# Substitutions in an antibody Fv against phosphoribosyl-ATP pyrophosphatase

The surface this Fv covers is a mostly helical stretch of phosphoribosyl-ATP pyrophosphatase from Gammaproteobacteria, with a short loop among the helices. Nothing here is measured in a laboratory: every structure is a computed model, and every effect is judged from the predicted interface.

Target sequence: MSEVLQQLARTLEARKGADAGESYVASLHHRGLNKILEKVGEEATEVILAAKDAGKDGGREALIGEVADLWFHCMVMLSHLDIDSGEVVQCLDRRMGVSGHAEKAARAPRDN

Starting Fv: VH: QVQLKESGPGLVAPSQSLSITCTVSGFSLRLYSPNWVRQPPEKGLEWLGMISVINIEDYNSALKSRLSITKDNSKSQVFLKMNSLQTDDTARYYCAMTRKRKTFLYWGQGTLVTVSA VL: NIMMTQSPSSLAVSAGEKVTMSCKSSQSLDLEFLPKKYLAWYQQKPGQSPKLLIYWVSKRASGVPDRFTGSGSGTDFTLTINSVQTEDLAVYYCHQSNFEPTFGGGTKLEIK

Backbone model:
């Protein structure tokens, strides 16, 4: 998991209590869940549209930007619902079987 | 050809409700988010609210308790209901569509609603 | 909510002249994590519905002539018409939707 995503998650929590007039994140929380969900839906649509144009000039950078916007607003959504975004990473990790490589967890008892 | 047409009551008495229908042709309401915008006489434009392509509603915070926006994708229609009208609700009411760039790309002609005893 | 203040409220110029009009927001649109500045300009000719001219501060909408340019940052935004044509007689509105959507009061352009 990226250190950047962990740092972003902490920053989003810190901004939750900021002045809605001076923080975009605070303004989203102030507007409420429906506004945040509208942003998630919008950014998902923008990702799809940008993906269809990814082969054109500037299309790669545009697609990366829209995916970043989608990830960002999903993290704000989770924060609003008091869900740690790290739980999503853990869910993905279990599906990849990285914890299933954890013959190392079994080895921790061998050290005794 | 994209067309948006608002149909409303024209004249409404104070304290009554307003119902306006926006009928859309030339594109799908599954791709564009309907918005309602009004323009009082001698004043500028005021956003009232929207319903997204995934049916998330968002309203002008000062008017939220009086507003309801719904749509019927199969009939290509968008509906605005506004309760407890006062004379300062007199305005031209527009439907307008957004999809990309958070802009109102397509606008109807607007329908004039006059609130008068 | 963000108040958008336009100036001047009206002006009159001769065809071919350069026109500049101002839009100021009550809060900065240069905020941390803001994905894009959703600052737009609309033209409303007499008896007509508004028409999109400029989006994202400076991008011209499809079919809008090159004489229309937008610029600005923070709280200060400008629409410029480099060589005014007689068909440019209209009221011009700025608009933001980074927060709850709001419009400016308009600048009326008249052609002498």
């Amino acid at each position: 998991m990226s250190e950047v995503l962990q740092q972003l998650a902490r920053t989003l929590e810190a901004r939750k209590g900021a002045d809605a007039g001076e923080s975009y994140v605070a303004s989203l929380h102030h507007r409420g869940l429906n506004k945040i969900l509208e942003k998630v839906g919008e950014e998902a649509t923008e990702v799809i549209l940008a993906a269809k144009d990814a082969g054109k000039d500037g299309g790669r950078e545009a697609l990366i930007g829209e995916v970043a916007d989608l990830w960002f607003h999903c993290m704000v959504m989770l924060s609003h619902l008091d869900i740690d975004s790290g739980e999503v990473v853990q869910c993905l990790d279990r599906r990849m079987g990285v914890s299933g490589h954890a013959e190392k967890a079994a080895r921790a008892p061998r050290d005794n | 050809q994209v067309q948006l047409k608002e149909s409303g009551p024209g004249l409404v008495a104070p304290s009554q409700s307003l119902s306006i229908t926006c009928t859309v042709s030339g594109f799908s309401l599954r791709l564009y988010s309907p918005n309602w915008v009004r323009q009082p006489p001698e004043k500028g434009l005021e956003w009232l609210g929207m319903i997204s392509v995934i049916n998330i509603e968002d309203y002008n915070s000062a008017l939220k308790s009086r507003l309801s926006i719904t749509k019927d994708n199969s009939k290509s229609q968008v509906f605005l209901k506004m309760n407890s009208l006062q004379t300062d609700d007199t305005a031209r009411y527009y439907c307008a569509m957004t999809r990309k760039r958070k802009t109102f790309l397509y606008w109807g002609q607007g329908t004039l609603v006059t609130v008068s005893a | 909510n963000i108040m958008m203040t336009q100036s001047p409220s009206s002006l009159a110029v001769s065809a071919g002249e350069k026109v500049t009009m101002s839009c100021k927001s009550s809060q900065s649109l240069d905020l941390e994590f803001l994905p894009k500045k959703y600052l737009a300009w609309y033209q409303q000719k007499p008896g007509q519905s508004p028409k999109l001219l400029i989006y994202w501060v400076s991008k011209r909408a499809s079919g809008v002539p090159d004489r229309f340019t937008g610029s600005g940052s923070g709280t200060d935004f400008t629409l410029t018409i480099n060589s005014v044509q007689t068909e440019d007689l209209a009221v011009y509105y700025c608009h933001q939707s980074n927060f709850e959507p709001t419009f400016g009061g308009g600048t009326k352009l008249e052609i002498k």

Numbering is sequential along each chain, with Fv residues labelled heavy or light. Each mutant is built on the running best and compared with it. The first running best is the starting Fv, which has no reliable modelled placement on the target.

## Heavy I56->T with light E32->Y, K36->P and Y38->F

It seems from the prediction that this mutant binds less strongly than the running best. It puts a small polar residue in CDR-H2, while CDR-L1 loses charges and gains a proline. Neither design settles into a dependable pose, so contacts cannot explain the decline.

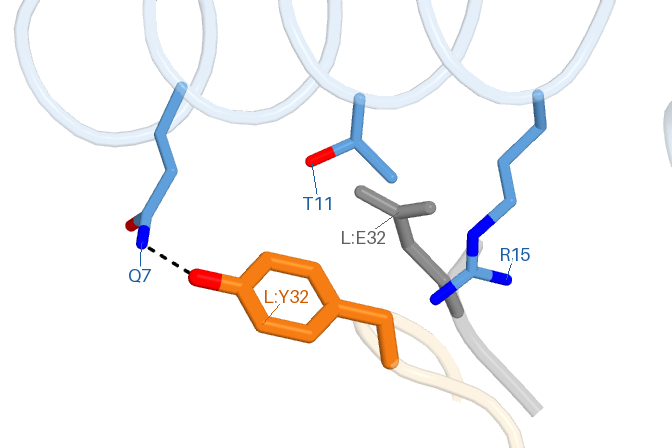
Light E32->Y near target Q7, T11 and R15, with the old binder laid onto the new pose (old side chain gray, new one orange, target residues blue). Only one of the repeated predictions is pictured each time, with dashes for its possible hydrogen bonds; the text follows the consensus of the predictions, so the two can differ.

## Light E32->W, F33->I, P35->E and K36->R

These substitutions in CDR-L1 weaken predicted binding. They move the aromatic ring along the loop and remove a proline that restricts the backbone. The placement is still uncertain, and the starting Fv stays.

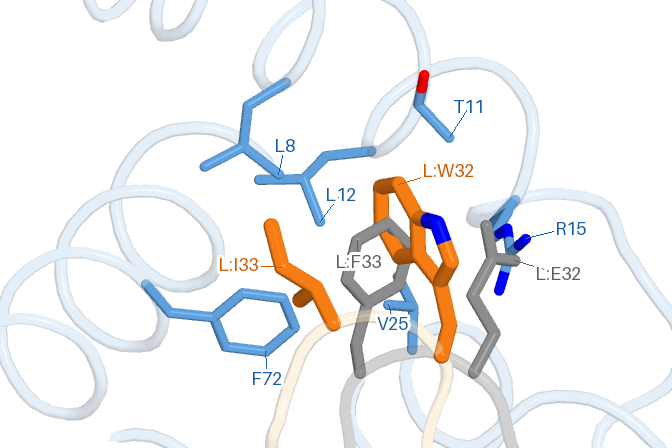
Light E32->W and F33->I with target L8, T11, L12, R15, V25 and F72.

## Heavy S52->T with light L31->I

Heavy S52->T plus light L31->I is called worse in the prediction. Both are conservative, introducing branching next to the backbone in CDR-H2 and CDR-L1 respectively. Without a trustworthy pose, the cause is unknown.

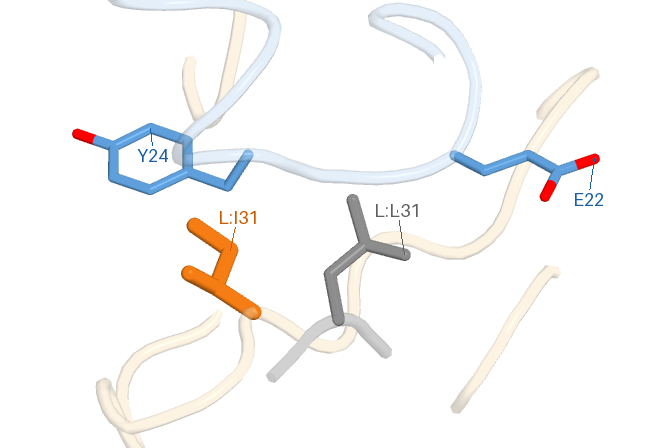
Light L31->I beside target E22 and Y24.

## Heavy R99->Y with light E32->P and K37->E

With this combination, modelled binding is diminished. CDR-H3 trades a positive charge for a ring, and CDR-L1 takes a proline and a charge reversal. The model again cannot place the Fv reliably, so no single substitution can be blamed.

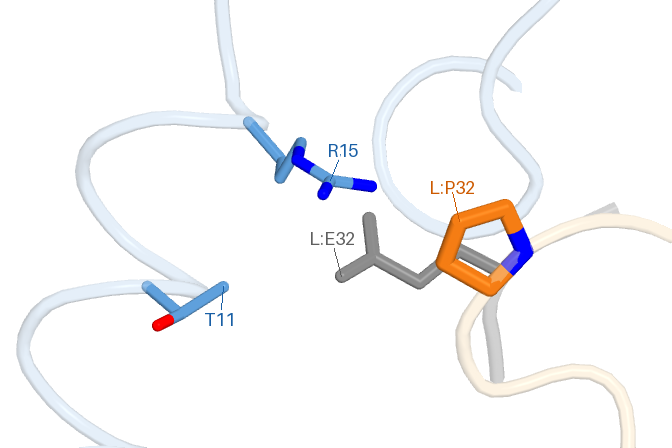
Light E32->P beside target T11 and R15.

## Heavy K100->F and K102->F with light Y38->W

The predicted verdict on this mutant is an impaired binder. Phenylalanines replace the lysines of CDR-H3, and CDR-L1 gains a larger ring. The extra hydrophobic bulk brings no convincing pose, and the starting Fv remains the running best.

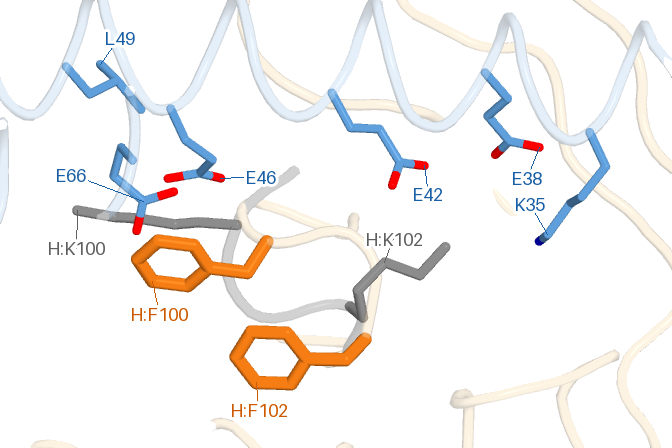
Heavy K100->F and K102->F with target K35, E38, E42, E46, L49 and E66.

## Heavy K100->R and R101->K with light N98->I

This mutant is predicted to bind more strongly than the running best, and a well-defined pose appears. In CDR-H3, heavy R100 and K101 make backbone hydrogen bonds to target E46, and heavy R100 forms a salt bridge with target D53. In CDR-L3, light I98 rests against target Y24 and makes a backbone hydrogen bond to target K39.

Basic side chains plausibly suit this acidic stretch, as isoleucine suits a tyrosine ring, though their contributions cannot be separated. All three substitutions carry forward.

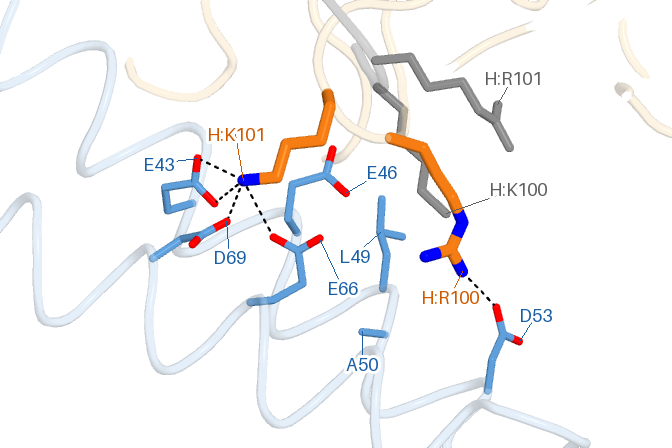
Heavy K100->R and R101->K with target E43, E46, L49, A50, D53, E66 and D69.

## Light F33->Y, L34->P and I98->L

Together these substitutions greatly weaken predicted binding, and the pose becomes unreliable. In the running best, light F33 of CDR-L1 sits against target L8, T11 and F72, light L34 against target Y24, D69, F72 and H73, and light I98 against target Y24. A hydroxyl may fit poorly in the largely nonpolar surroundings of light F33, but the other changes could also disturb packing.

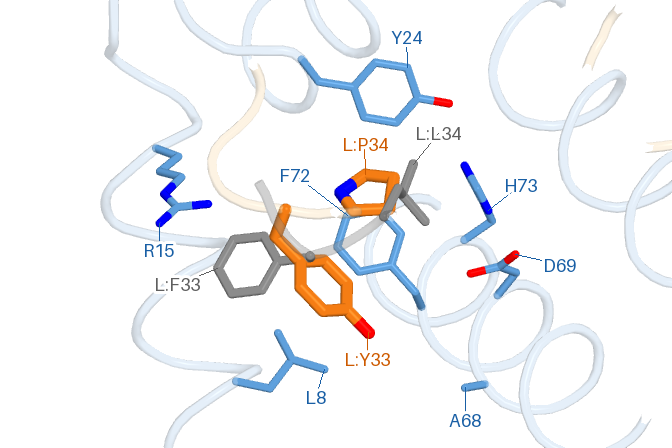
Light F33->Y and L34->P with target L8, R15, Y24, A68, D69, F72 and H73.

## Heavy I54->V with light F33->Y and L34->V

The computed call for this set is far worse, again without a dependable pose. Heavy I54 in CDR-H2 only grazes target L37 and G41 beforehand, so the more involved CDR-L1 positions are likelier causes. Light F33->Y is shared with the previous mutant, which makes it a suspect, although light L34 changes in both.

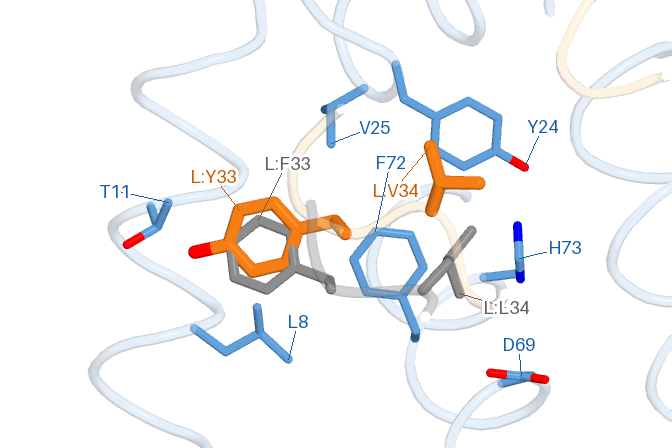
Light F33->Y and L34->V with target L8, T11, Y24, V25, D69, F72 and H73.

## Heavy I54->V with light K37->E

Predicted binding is enhanced by this pair, and both substitutions are kept. Heavy V54 still just brushes target L37 and G41, and light position 37 in CDR-L1 has no persistent contact before or after.

The effect may be indirect. Heavy L31 now meets target T45 and light F33 reaches target V25, while light L34 leaves target D69, F72 and H73. Each substitution has appeared in a poorer mutant, a reminder that a combination's outcome need not apply to its parts.

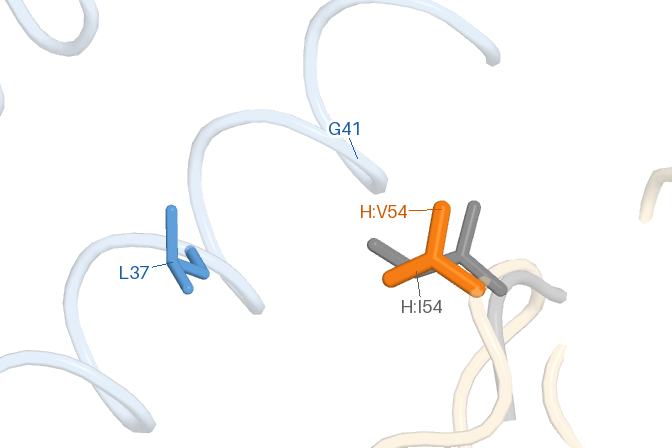
Heavy I54->V beside target L37 and G41.

## Heavy K102->R with light L34->P

The model's verdict on this pair is a weaker binder. Heavy K102 in CDR-H3 forms salt bridges with target E42 and E43. Arginine instead packs against and hydrogen-bonds to target Y24, close to the like charge of target K39.

Light P34 still touches target Y24, but light L31 and F99 lose it, and light I98 loses its bond to target K39. The arginine may be displacing the light chain, a cost that a new salt bridge from heavy D58 to target R31 does not appear to offset.

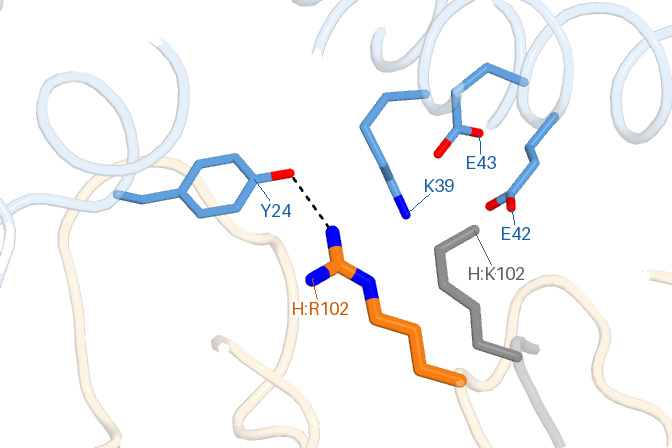
Heavy K102->R with target Y24, K39, E42 and E43.

## Heavy R99->N with light L31->N and E32->W

This mutant appears in the model to bind far less strongly than the running best, with no reliable placement. Heavy R99 has only marginal contact with target E46 and L49 beforehand, whereas light L31 packs against target Y24 and light E32 pairs with target R15. Asparagine is a poor substitute for leucine against a ring, and tryptophan cannot form a salt bridge, so CDR-L1 probably accounts for much of the loss.

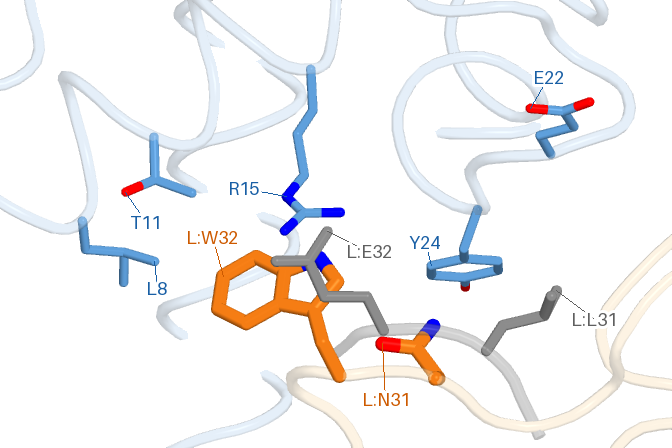
Light L31->N and E32->W with target L8, T11, R15, E22 and Y24.

## Light F33->M, L34->I and F99->Y

These substitutions leave predicted binding about as it is, and none is kept. Light M33 holds target T11, V25 and F72 but loses L8, while light I34 stays on target Y24. In CDR-L3, light Y99 keeps target S27 and R31, gives up Y24, L28 and K35, and hydrogen-bonds to the backbone of target A20.

Light I98 loses target Y24 and K39, but light L31 and E32 gain contact with target E22. Gains and losses may cancel, and flexible, nonpolar methionine seems a workable stand-in for light F33.

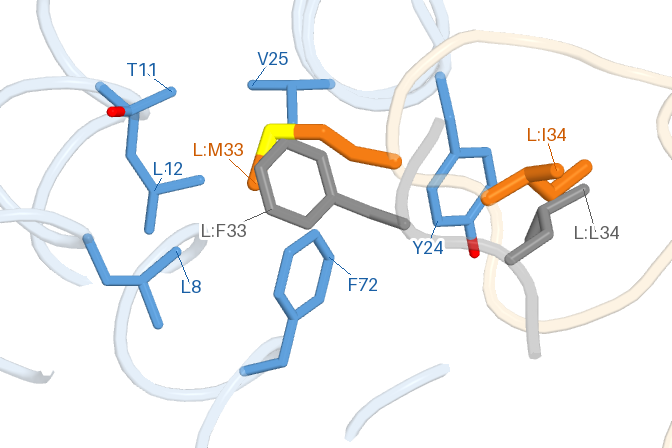
Light F33->M and L34->I with target L8, T11, L12, Y24, V25 and F72.

## Heavy Y32->H and E57->P with light K59->N and F99->H

The prediction calls this set better, and all four substitutions carry forward. Like the phenylalanine, light H99 packs against target Y24, L28, R31 and K35, but it also hydrogen-bonds to target S27. A compact polar ring plausibly suits this mixed surface.

In CDR-H1, heavy H32 touches target L49 more lightly than tyrosine does. Heavy position 57 (CDR-H2) and light position 59 (CDR-L2) make no lasting contact either way, while heavy V53 gains target G41 and T45. No single substitution can take the credit.

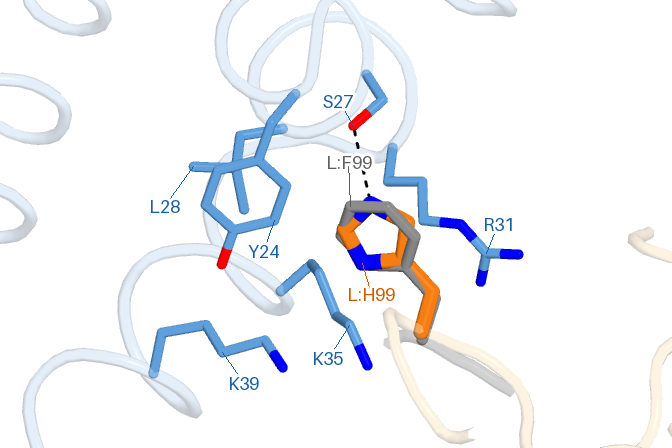
Light F99->H with target Y24, S27, L28, R31, K35 and K39.

## Heavy K102->S with light F33->V

Modelled binding is sharply diminished by this pair. Light F33 spans target L8, T11, L12, V25 and F72, whereas valine reaches only F72 and probably leaves the patch underfilled. Heavy S102 replaces a salt bridge to target E42 with hydrogen bonds. Heavy R99 gains target E46 and L49, and target T45 switches from heavy V53 to heavy L31, without rescuing the mutant.

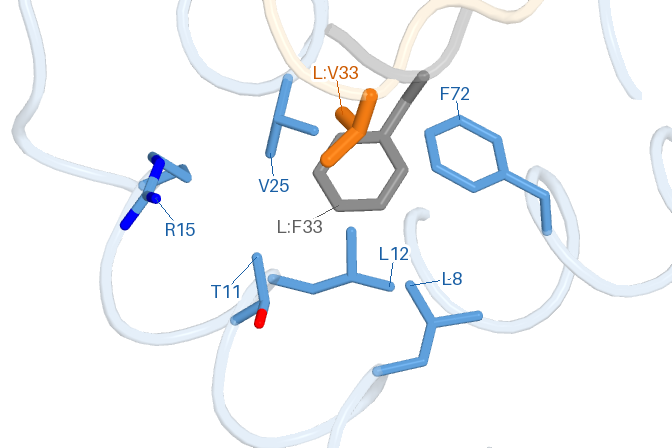
Light F33->V with target L8, T11, L12, R15, V25 and F72.

## Heavy D58->N with light I98->W and E100->Y

The predicted verdict here is a greatly impaired binder. Heavy D58 in CDR-H2 forms a salt bridge with target K35, despite lying near the like charge of target E38. Asparagine gives up that pairing for a hydrogen bond to target R31.

Light W98 stays on target Y24 but loses the backbone bond to target K39, and light L31 comes off target Y24. Light position 100 in CDR-L3 only skims target R31 in either form. The lost charge pair and crowding by tryptophan are both plausible causes.

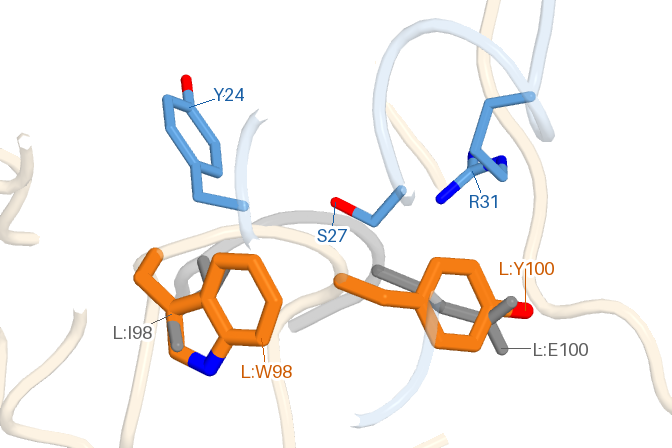
Light I98->W and E100->Y with target Y24, S27 and R31.

## Heavy T103->G

The heavy T103->G mutant is expected to bind more strongly than the running best, and replaces it. Neither residue at this CDR-H3 position has a stable target contact, yet heavy R100 gains a salt bridge with target E46 and packing against target L49 and A50. Glycine probably lets the loop adopt a more suitable shape.

The gain comes despite losing the salt bridge from heavy K102 to target E42 and the bond from light I98 to target K39, so neither looks essential.

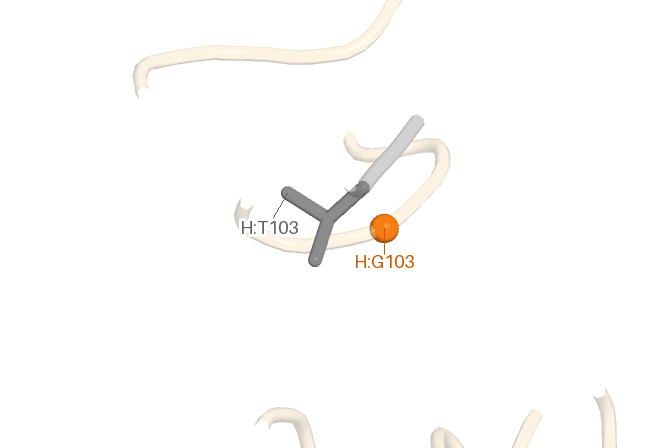
Heavy T103->G, with no target residue close enough to be drawn.

## Heavy R30->T and R100->G with light D30->K and I98->V

These substitutions weaken predicted binding by a large margin and are dropped. Heavy G100 hardly meets target E46, lacking both arginine's charge and its packing against target L49 and A50. The shorter light V98 falls away from target Y24, and light H99 loses target Y24, S27 and R31.

Heavy position 30 (CDR-H1) remains marginal at target T45, and light position 30 (CDR-L1) has no steady partner. The damage therefore probably lies in CDR-H3 and CDR-L3.

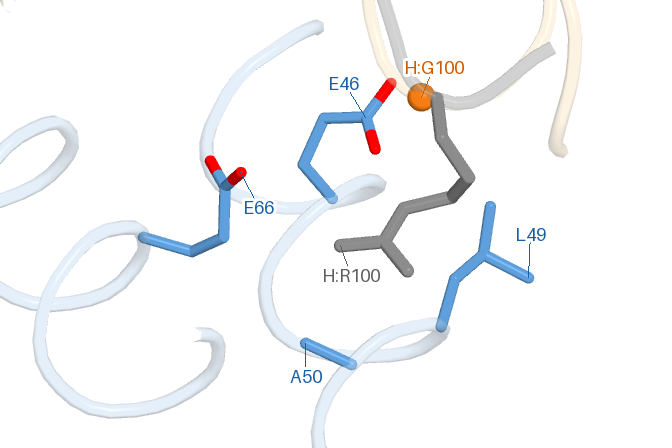
Heavy R100->G with target E46, L49, A50 and E66.

## The resulting design

The best design overall is the heavy T103->G mutant, predicted to be far better than the start and with a confidently modelled interface. It also carries heavy Y32->H, I54->V, E57->P, K100->R and R101->K, and light K37->E, K59->N, N98->I and F99->H.

Final Fv: VH: QVQLKESGPGLVAPSQSLSITCTVSGFSLRLHSPNWVRQPPEKGLEWLGMISVVNIPDYNSALKSRLSITKDNSKSQVFLKMNSLQTDDTARYYCAMTRRKKGFLYWGQGTLVTVSA VL: NIMMTQSPSSLAVSAGEKVTMSCKSSQSLDLEFLPKEYLAWYQQKPGQSPKLLIYWVSNRASGVPDRFTGSGSGTDFTLTINSVQTEDLAVYYCHQSIHEPTFGGGTKLEIK

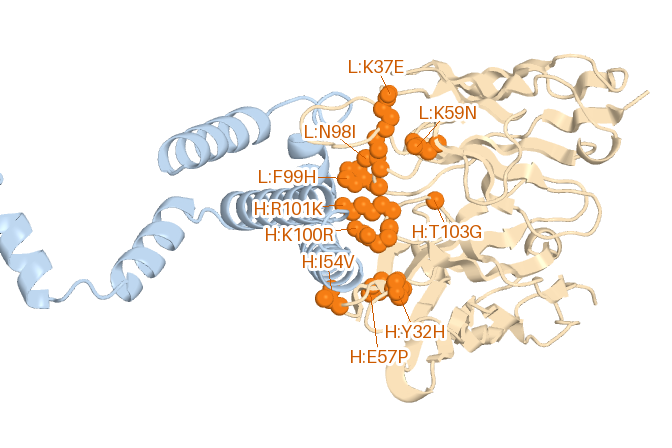
The whole final complex, with the target pale blue, the binder pale orange and side chains that differ from the start as orange spheres.

## What this target wants

The predictions favor long, basic CDR-H3 side chains against the acidic helices. Heavy R100 pairs with target E46 and lies along target L49 and A50, while heavy K101 pairs with target E43, E66 and D69. Glycine at heavy 103 appears to help position the loop.

For the light chain, they favor a large nonpolar residue at position 33, phenylalanine or possibly methionine, against target L8, T11, L12, V25 and F72. Target Y24 is best surrounded by aliphatic light L31, L34 and I98, together with light H99, which also hydrogen-bonds to target S27.

Acidic side chains suit light 32, facing target R15, and heavy 58, facing target K35. Aliphatic heavy V53, V54 and I56 cover the helix around target N34, L37 and G41.

The models argue against tyrosine or valine at light 33, arginine at heavy 102, resizing light I98, and removing the charge from heavy 58, heavy 100 or light 32. These cautions all come from combined substitutions, so each remains an inference.